# Designing a nanobody against a staphylococcal Ltp family lipoprotein

Target, an Ltp family lipoprotein from Staphylococcus: MAKSINSIYKLHTRYFITYSDTMYMSKQGIYDQLTSDSGEKFTEGNADYAMKHLKANFKENAKKKAKDYAEQQSMSKDAVYDQLVSSYGEKFTEEEAQYAVDNLDK

Starting nanobody, numbered sequentially along the chain: EVQLQASGGGLVQAGGSLRLSCAASRSISKFLTTGWYRQAPGKQRELVASITVLGGENYPDSVKGRFAISRDNAENTVYLQMNSLKPEDTAVYYCNTKWGPGVEFWGQGTQVTVSS

The predicted pose of the binder on its target:
């Protein structure tokens, strides 16, 4: 049964904002977390809607996430880059990950 | 690096309750997912409860309604309340966290033994 547009928008906005702006996740990472059985269990349709209609600065997310990996997990720049782009990791684009590691010393 | 310390296991009669604790060495407020798994001898490790950073809870049918996961961000601890315990719940229980995608940490196990 479909939820009202207002209910869907409010739910998608809260979850997206948390995963993007608090957890600094990539676009693909957010989609996977929203649809995962161990995550939020959104239908693919609801997740697709959220991803189409909400915006985030994924380069900035990658930068903040890189800092978390380097500082909290003591990872080298090369290891951070690999974790950011990995299909088993954060799933940032190569452009986003490169931007992030180029800014780790700043 | 995240260190997880599981505790609270023990011997309990069927129908009884136990509360497991998983203390983390750092703030849990940004853990993507934290969960409890169990493994009985000769069996594969299985999920028994998980909780997301947004509070989404997941349970397999075998424990649903009997087990409850919760988190205390101020104490950096995740709990598993186990009620109406059965001999089939006997296992070593492990806590686990996905600190981020592809980065997992596991605690040491705590033994739960349910006698009839």
């Amino acid at each position: 049964m479909a939820k009202s547009i207002n209910s869907i928008y409010k739910l998608h906005t809260r979850y997206f904002i948390t995963y993007s702006d608090t957890m600094y996740m990539s676009k693909q990472g957010i989609y996977d977390q929203l649809t995962s059985d161990s995550g939020e269990k959104f239908t693919e349709g609801n997740a697709d809607y959220a991803m189409k209609h909400l915006k985030a600065n994924f380069k900035e997310n990658a930068k903040k996430k890189a800092k978390d990996y380097a500082e909290q997990q003591s990872m080298s720049k090369d290891a951070v880059y690999d974790q950011l782009v990995s299909s088993y990791g954060e799933k940032f684009t190569e452009e986003e990950a490169q931007y992030a590691v180029d800014n780790l010393d700043k | 690096e995240v260190q997880l310390q599981a505790s609270g296991g023990g011997l309990v009669q069927a129908g009884g309750s136990l509360r497991l604790s998983c203390a983390a060495s750092r703030s849990i407020s940004k853990f993507l997912t934290t969960g409890w798994y169990r493994q009985a001898p000769g069996k594969q490790r299985e999920l028994v409860a998980s909780i997301t950073v947004l509070g989404g809870e997941n349970y397999p049918d075998s424990v649903k309604g009997r087990f409850a996961i919760s988190r205390d961000n101020a104490e950096n601890t995740v709990y598993l309340q186990m009620n109406s315990l059965k001999p089939e719940d006997t296992a070593v229980y492990y806590c686990n966290t996905k600190w981020g995608p592809g980065v997992e940490f596991w605690g040491q196990g705590t033994q739960v033994t349910v006698s009839s």

The structures here are all modeled, so every effect on binding is a prediction rather than a measurement.

## Step 1: V53L

Problem: The binder's V53, in CDR2, rests against target Y19. What does the longer leucine do here?

Solution: Computed binding goes down, and V53 stays. The variant finds no reliable pose, so contacts cannot explain the result, though leucine may fit this spot less well.

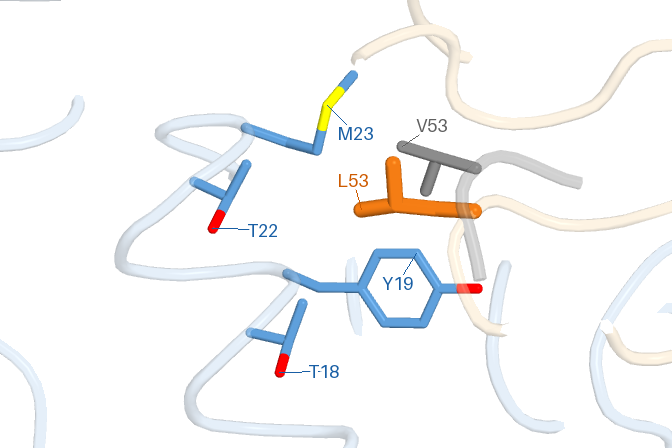
V53L near target T18, Y19, T22 and M23, with the old side chain gray, the new one orange and target residues blue. In every panel, a dashed line is a polar contact in that particular model; the text counts only contacts that most of the models share.

## Step 2: G56T

Problem: G56 in CDR2 only grazes target E40. What happens when it gains a threonine side chain?

Solution: Computed binding goes up, and G56T enters the working design. T56 lies against E40 and hydrogen-bonds to it, while binder N58 gains a bond to the backbone of target S38. A hydroxyl suits a carboxylate, which probably explains the gain.

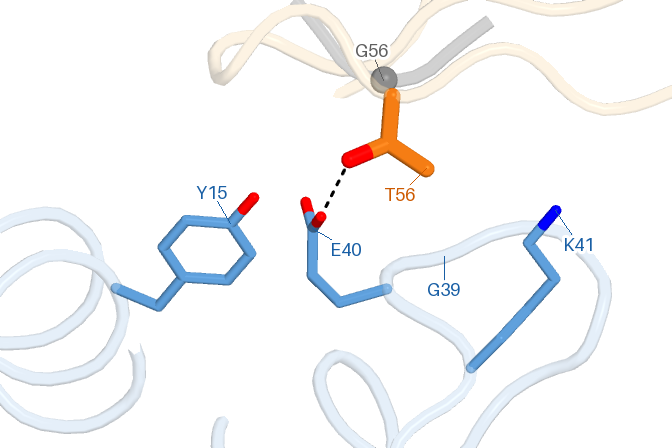
G56T with target Y15, G39, E40 and K41.

## Step 3: G100S

Problem: G100 in CDR3 has no lasting contact with the target. How does serine compare?

Solution: The mutation is expected to help and joins the working design. S100 hydrogen-bonds to target Y69. Binder E1 and R26 gain bonds to target Q73 and Q72, respectively, while binder W99 loses its bond to Q72. A small hydroxyl seems to suit these polar surroundings.

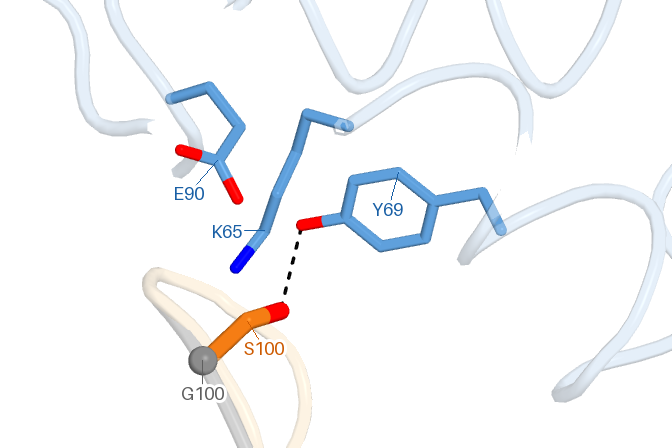
G100S with target K65, Y69 and E90.

## Step 4: L32S, G102S and V103I

Problem: L32 in CDR1 nestles among target Y19, M23, M25 and Q33. In CDR3, G102 skims target Q83, Y88 and G89, and V103 leans on Y69. How do these mutations fare together?

Solution: Computed binding falls sharply, so none is kept. S102 bonds to the backbone of target G89 and I103 moves to G89 and E90, but S32 hardly reaches its neighbors, and binder W99 leaves target D68 and Y69. Lost hydrophobic packing is a plausible cause, though no mutation is isolated.

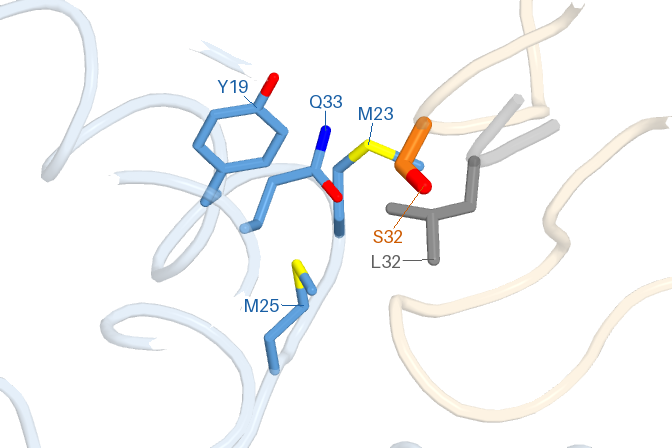
L32S with target Y19, M23, M25 and Q33.

## Step 5: V53E

Problem: In the working design, V53 touches target Y19 and M23. What follows from putting glutamate there?

Solution: This is expected to hurt badly, and valine remains. No dependable pose emerges. A charge would likely be costly to bury against an aromatic ring and a methionine.

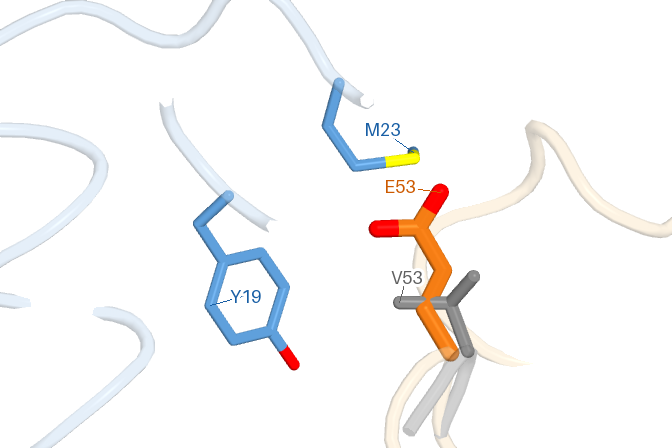
V53E laid onto the earlier design's pose, with target Y19 and M23.

## Step 6: L54F, E57T and V103T

Problem: In CDR2, L54 contacts target Y15, T18, Y19 and E40, and E57 brushes K41. Binder V103 sits against target Y69. What is the combined effect?

Solution: Computed binding goes down, and the set is dropped. F54 keeps leucine's partners and adds target R14, the T57 backbone bonds to K41, and T103 bonds to Y69 and Q83. Binder S100 loses its bond to Y69. These mostly richer contacts do not explain the decline.

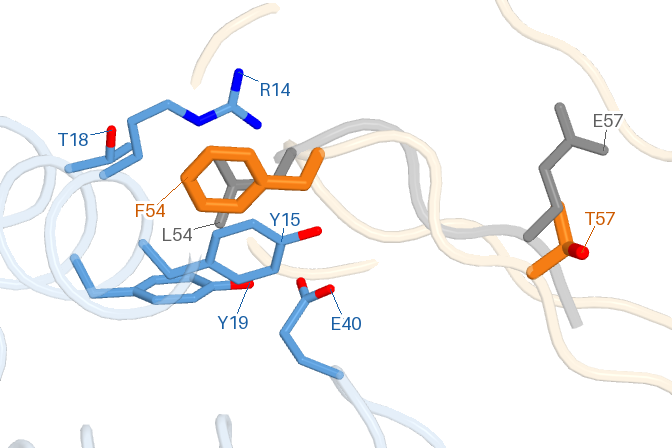
L54F and E57T, with target R14, Y15, T18, Y19 and E40.

## Step 7: G102H

Problem: Binder G102 lightly touches target Q83, Y88 and G89. How does a histidine ring change things?

Solution: A steep drop in computed binding leaves glycine in place. H102 meets target Y88 and K91, but binder W99 loses Q72 and Q73, and binder E1 loses its bond to Q73. The ring may push CDR3 out of position.

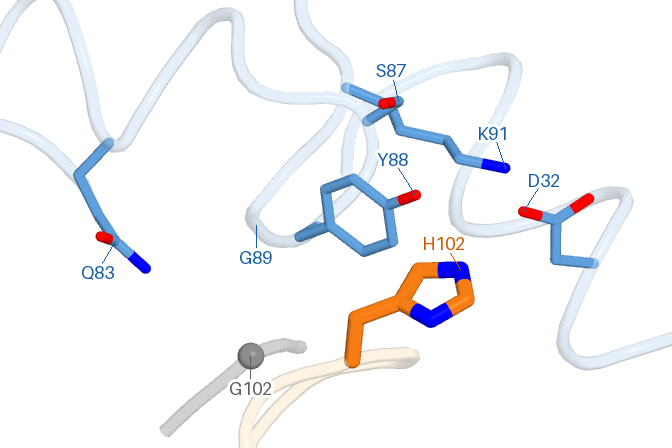
G102H with target residues including Q83, Y88, G89 and K91.

## Step 8: V53S

Problem: What if binder V53, against target Y19 and M23, becomes a small, polar serine?

Solution: The change is expected to hurt and is set aside. S53 scarcely reaches either residue. Binder E57 gains a backbone bond to target K41, while binder R26 loses its bond to Q72. With leucine and glutamate also behind valine, this spot seems to favor a compact hydrophobic side chain.

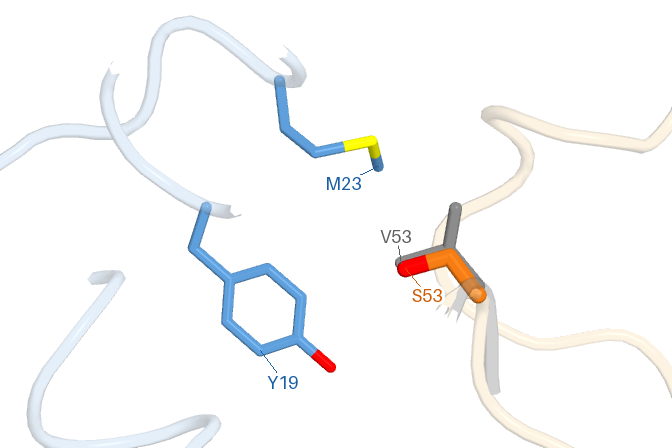
V53S with target Y19 and M23.

## Step 9: E57M

Problem: Binder E57 makes only glancing contact with target K41. Does an uncharged methionine matter?

Solution: Computed binding declines, so E57 stays. M57 is just as peripheral. Binder W99 regains its bond to target Q72, but binder E1 and R26 lose theirs to Q73 and Q72. Nothing at position 57 itself clearly accounts for the result.

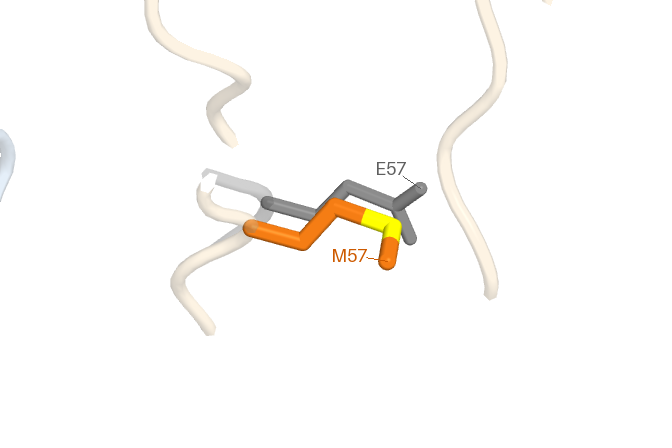
E57M, with no target residue close enough to be drawn.

## Step 10: T33L, E57S and P101N

Problem: Binder T33 in CDR1 grazes target Q33 and S38, and E57 grazes K41. P101 in CDR3 lies against target G89 and E90, with its backbone bonded to Q83. What do these replacements do?

Solution: They are expected to hurt greatly, and all are discarded. The complex has no trustworthy pose. Losing proline's rigidity could loosen CDR3, but the other mutations may matter as much.

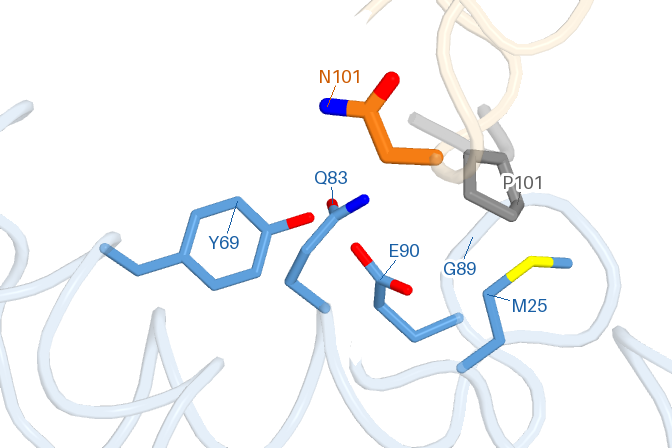
P101N with target M25, Y69, Q83, G89 and E90.

## Step 11: R26K, L32H and S100G

Problem: Binder R26 in CDR1 hydrogen-bonds to target Q72, and S100 to Y69. Binder L32 sits among target Y19, M23, M25 and Q33. Where does this combination lead?

Solution: Computed binding goes far down, and the working design holds. K26 bonds to the backbone of Q72, H32 retains only M23 and M25, and G100 cannot make serine's side-chain bond. Undoing step 3 and thinning the packing at position 32 probably both contribute.

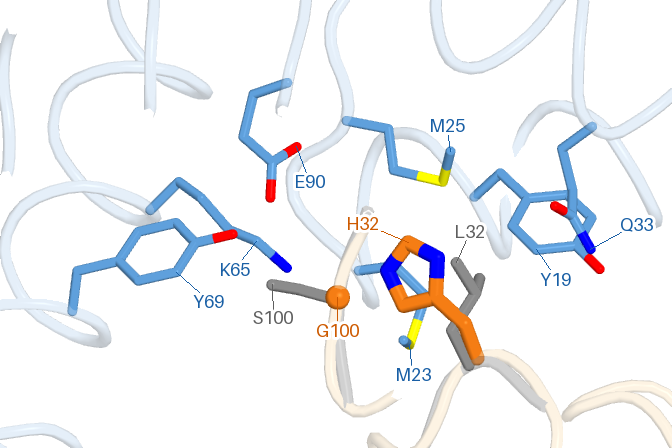
L32H and S100G, with target Y19, M23, M25, Q33, K65, Y69 and E90.

## Step 12: S100M

Problem: Binder S100 offers its hydroxyl to target Y69. How does the longer, nonpolar methionine fare?

Solution: Much worse, with computed binding dropping heavily, so serine is retained. No convincing pose forms. Since serine also beats glycine, the site probably rewards a hydrogen-bonding group that takes little room.

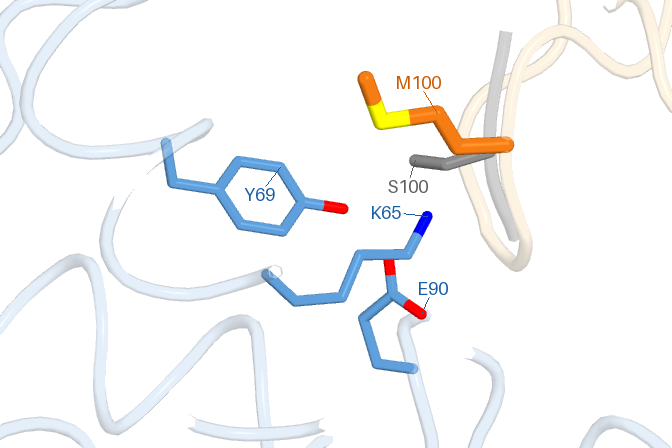
S100M with target K65, Y69 and E90.

## Step 13: P101Y

Problem: Binder P101 contacts target G89 and E90 and bonds to Q83 through its backbone. What does tyrosine bring?

Solution: It is expected to hurt and is not adopted. Y101 keeps the Q83 bond and G89, leaves E90, reaches target M25 and G29, and hydrogen-bonds to Q33. The added contacts do not explain the loss; perhaps proline's hold on the loop's shape matters more.

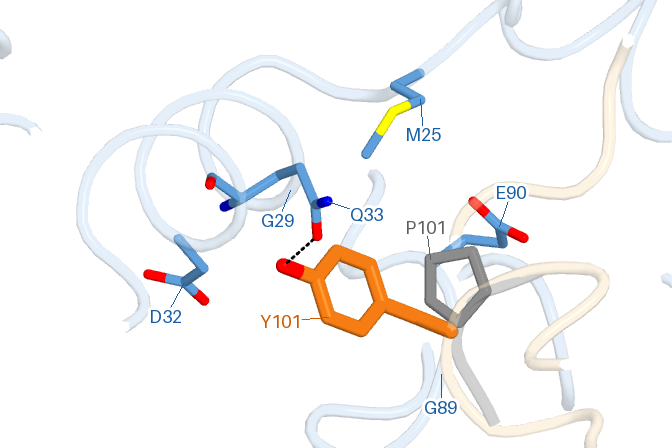
P101Y with target M25, G29, D32, Q33, G89 and E90.

## Step 14: L32P, T52L and V53A

Problem: Binder L32 touches target Y19, M23, M25 and Q33, and V53 shares Y19 and M23. T52 in CDR2 lies along target G39 and E40, hydrogen-bonding to E40. What happens when all three change?

Solution: Computed binding plunges, and none carries forward. No pose is credible. The set removes a hydroxyl and shrinks two hydrophobic side chains, and any of these changes could be responsible.

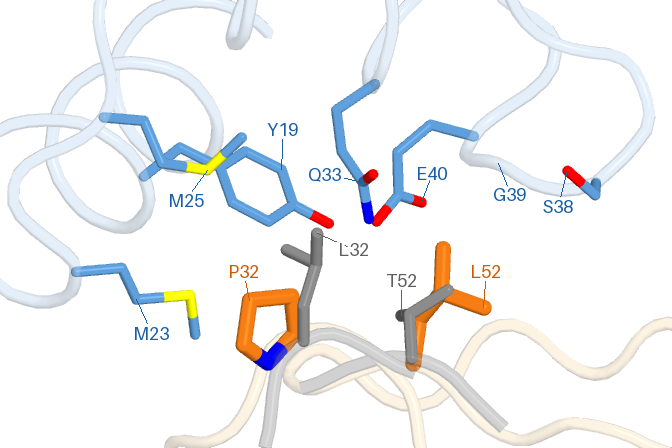
T52L and L32P, with target Y19, M23, M25, Q33, S38, G39 and E40.

## Step 15: L32N

Problem: Asparagine is close to leucine in size, but polar. How does it compare at binder position 32, beside target Y19, M23, M25 and Q33?

Solution: Computed binding goes down, and leucine stays. N32 hydrogen-bonds to Q33 but gives up the hydrophobic packing, and binder R26 loses its bond to target Q72. This patch apparently prefers nonpolar cover, consistent with the sets containing serine, histidine or proline here.

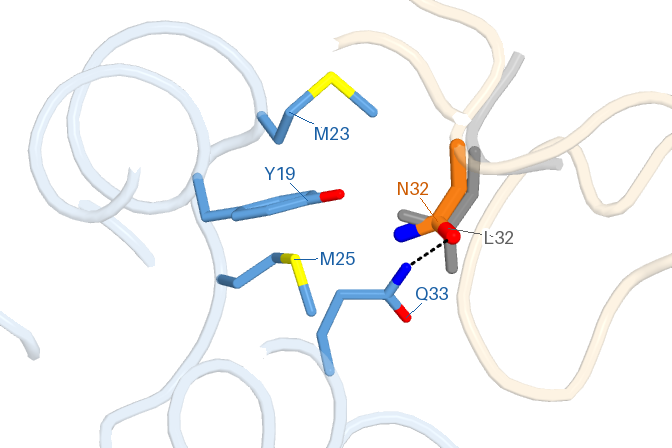
L32N with target Y19, M23, M25 and Q33.

## Step 16: V103I

Problem: Binder V103 rests on target Y69. What does isoleucine's extra carbon do when introduced alone?

Solution: Computed binding is essentially unchanged, and the working design keeps valine. I103 holds Y69 and also reaches target Q83. The position seems to tolerate the added bulk, so V103I alone is unlikely to explain step 4.

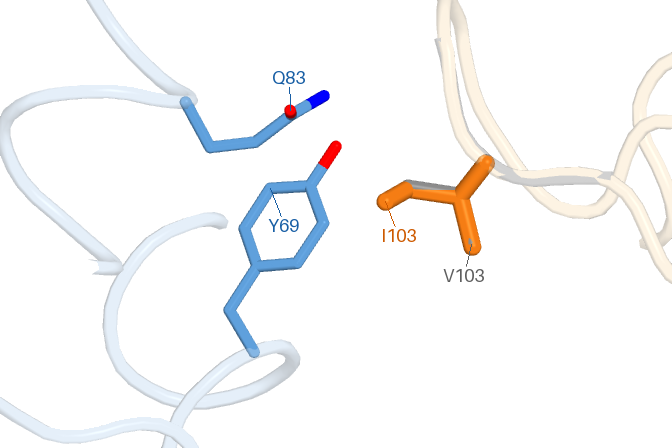
V103I with target Y69 and Q83.

## Step 17: E57T, K98E and V103T

Problem: Binder E57 skims target K41, K98 in CDR3 has no persistent target contact, and V103 touches Y69. What comes of two threonines and a charge reversal?

Solution: Computed binding goes up, and all three enter the working design. The T57 backbone bonds to target K41 and T103 bonds to Q83, while E98 makes no steady contact. The binder loses the R26 bond to Q72, the S100 bond to Y69 and P101's contact with G89.

Both threonines also appear in step 6, so the opposite outcomes suggest that L54F is costly, K98E is useful, or both. No variant separates these possibilities.

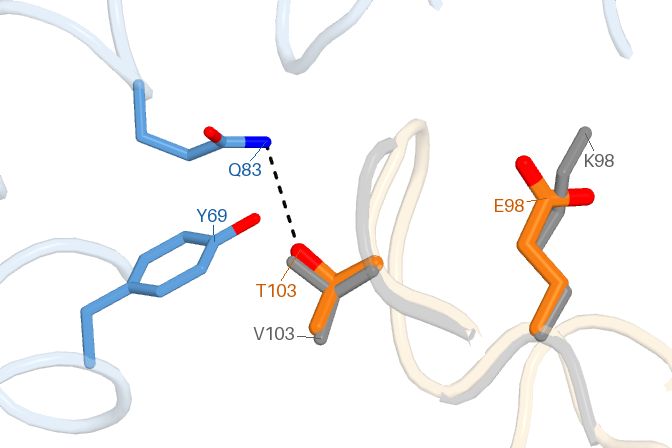
V103T and K98E, with target Y69 and Q83.

## Step 18: V53L, N58Y and W99Q

Problem: Binder V53 touches target Y19 and M23. N58 in CDR2 hydrogen-bonds to target K41 and the backbone of D37, and W99 in CDR3 spreads across D68, Y69, Q72 and Q73. How does this set fare?

Solution: It is expected to hurt severely and is left out. L53 keeps only M23, Y58 contacts D37, S38 and K41 without hydrogen bonds, and Q99 merely brushes M23. Losing tryptophan's broad surface is a likely factor, although V53L is already unfavorable alone in step 1.

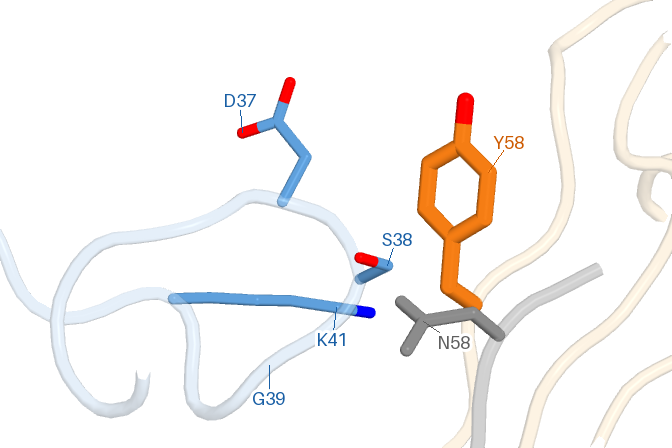
N58Y with target D37, S38, G39 and K41.

## Step 19: F31P, T33D and L54M

Problem: In CDR1, F31 grazes target M23, and binder T33 grazes target Q33 and S38. Binder L54 lies against target Y15, T18, Y19 and E40. What do these mutations do together?

Solution: Computed binding goes down steeply, and the working design stands. The pose shifts, P31 and M54 have no stable contacts, and D33 only skims S38. Binder K30 and V53 both lose target M23. Proline may reshape CDR1, but the cause cannot be assigned to one mutation.

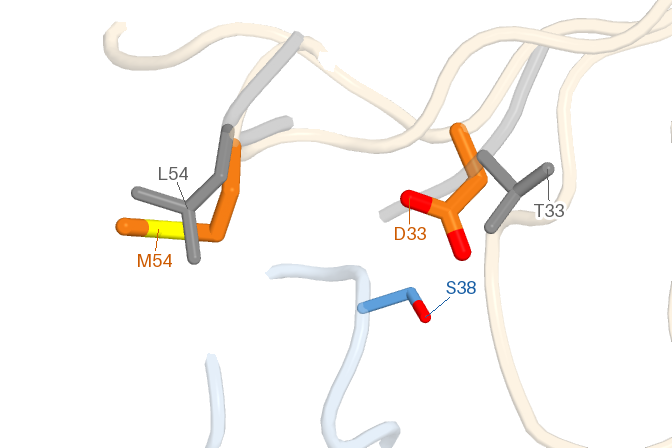
L54M and T33D, with the old binder laid onto the new pose and target S38 drawn.

## What this target wants

The best design comes from step 17 and carries G56T, E57T, K98E, G100S and V103T. Its computed binding is far above the starting nanobody's, and its interface is predicted with confidence.

Final sequence: EVQLQASGGGLVQAGGSLRLSCAASRSISKFLTTGWYRQAPGKQRELVASITVLGTTNYPDSVKGRFAISRDNAENTVYLQMNSLKPEDTAVYYCNTEWSPGTEFWGQGTQVTVSS

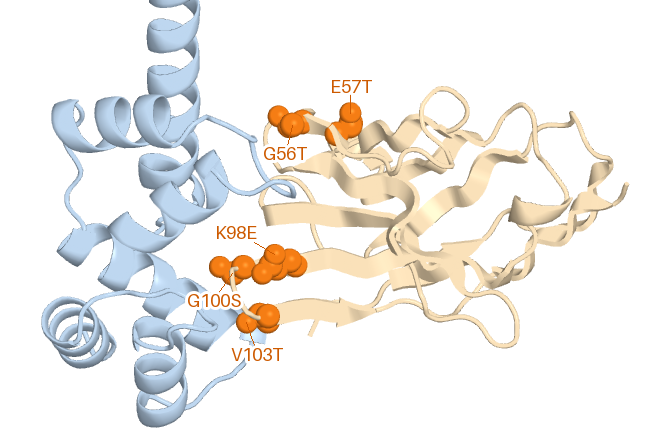
The whole final complex, with the target pale blue, the binder pale orange and side chains that differ from the start as orange spheres.

The predictions favor aliphatic cover for the target patch around Y15, Y19, M23 and M25: leucine at binder position 32, compact valine at 53 and, less certainly, leucine at 54. Along the target loop from D37 to K41, they favor short hydrogen-bonding residues, with binder T52 and T56 engaging E40, and N58 and the T57 backbone engaging K41.

In CDR3, they favor keeping the broad W99 against target D68, Y69, Q72 and Q73, followed by a small hydroxyl at 100, which bonds to target K65 and E90 in the final model. Proline is preferred at 101 and glycine at 102. T103 bonds to target Q83, but its benefit, like that of T57 and E98, is supported only in combination.

The models argue against polar side chains at binder positions 32 and 53, against lengthening 53, and against bulk at 100 to 102. New contacts alone are a poor guide, since several variants gain them while computed binding goes down.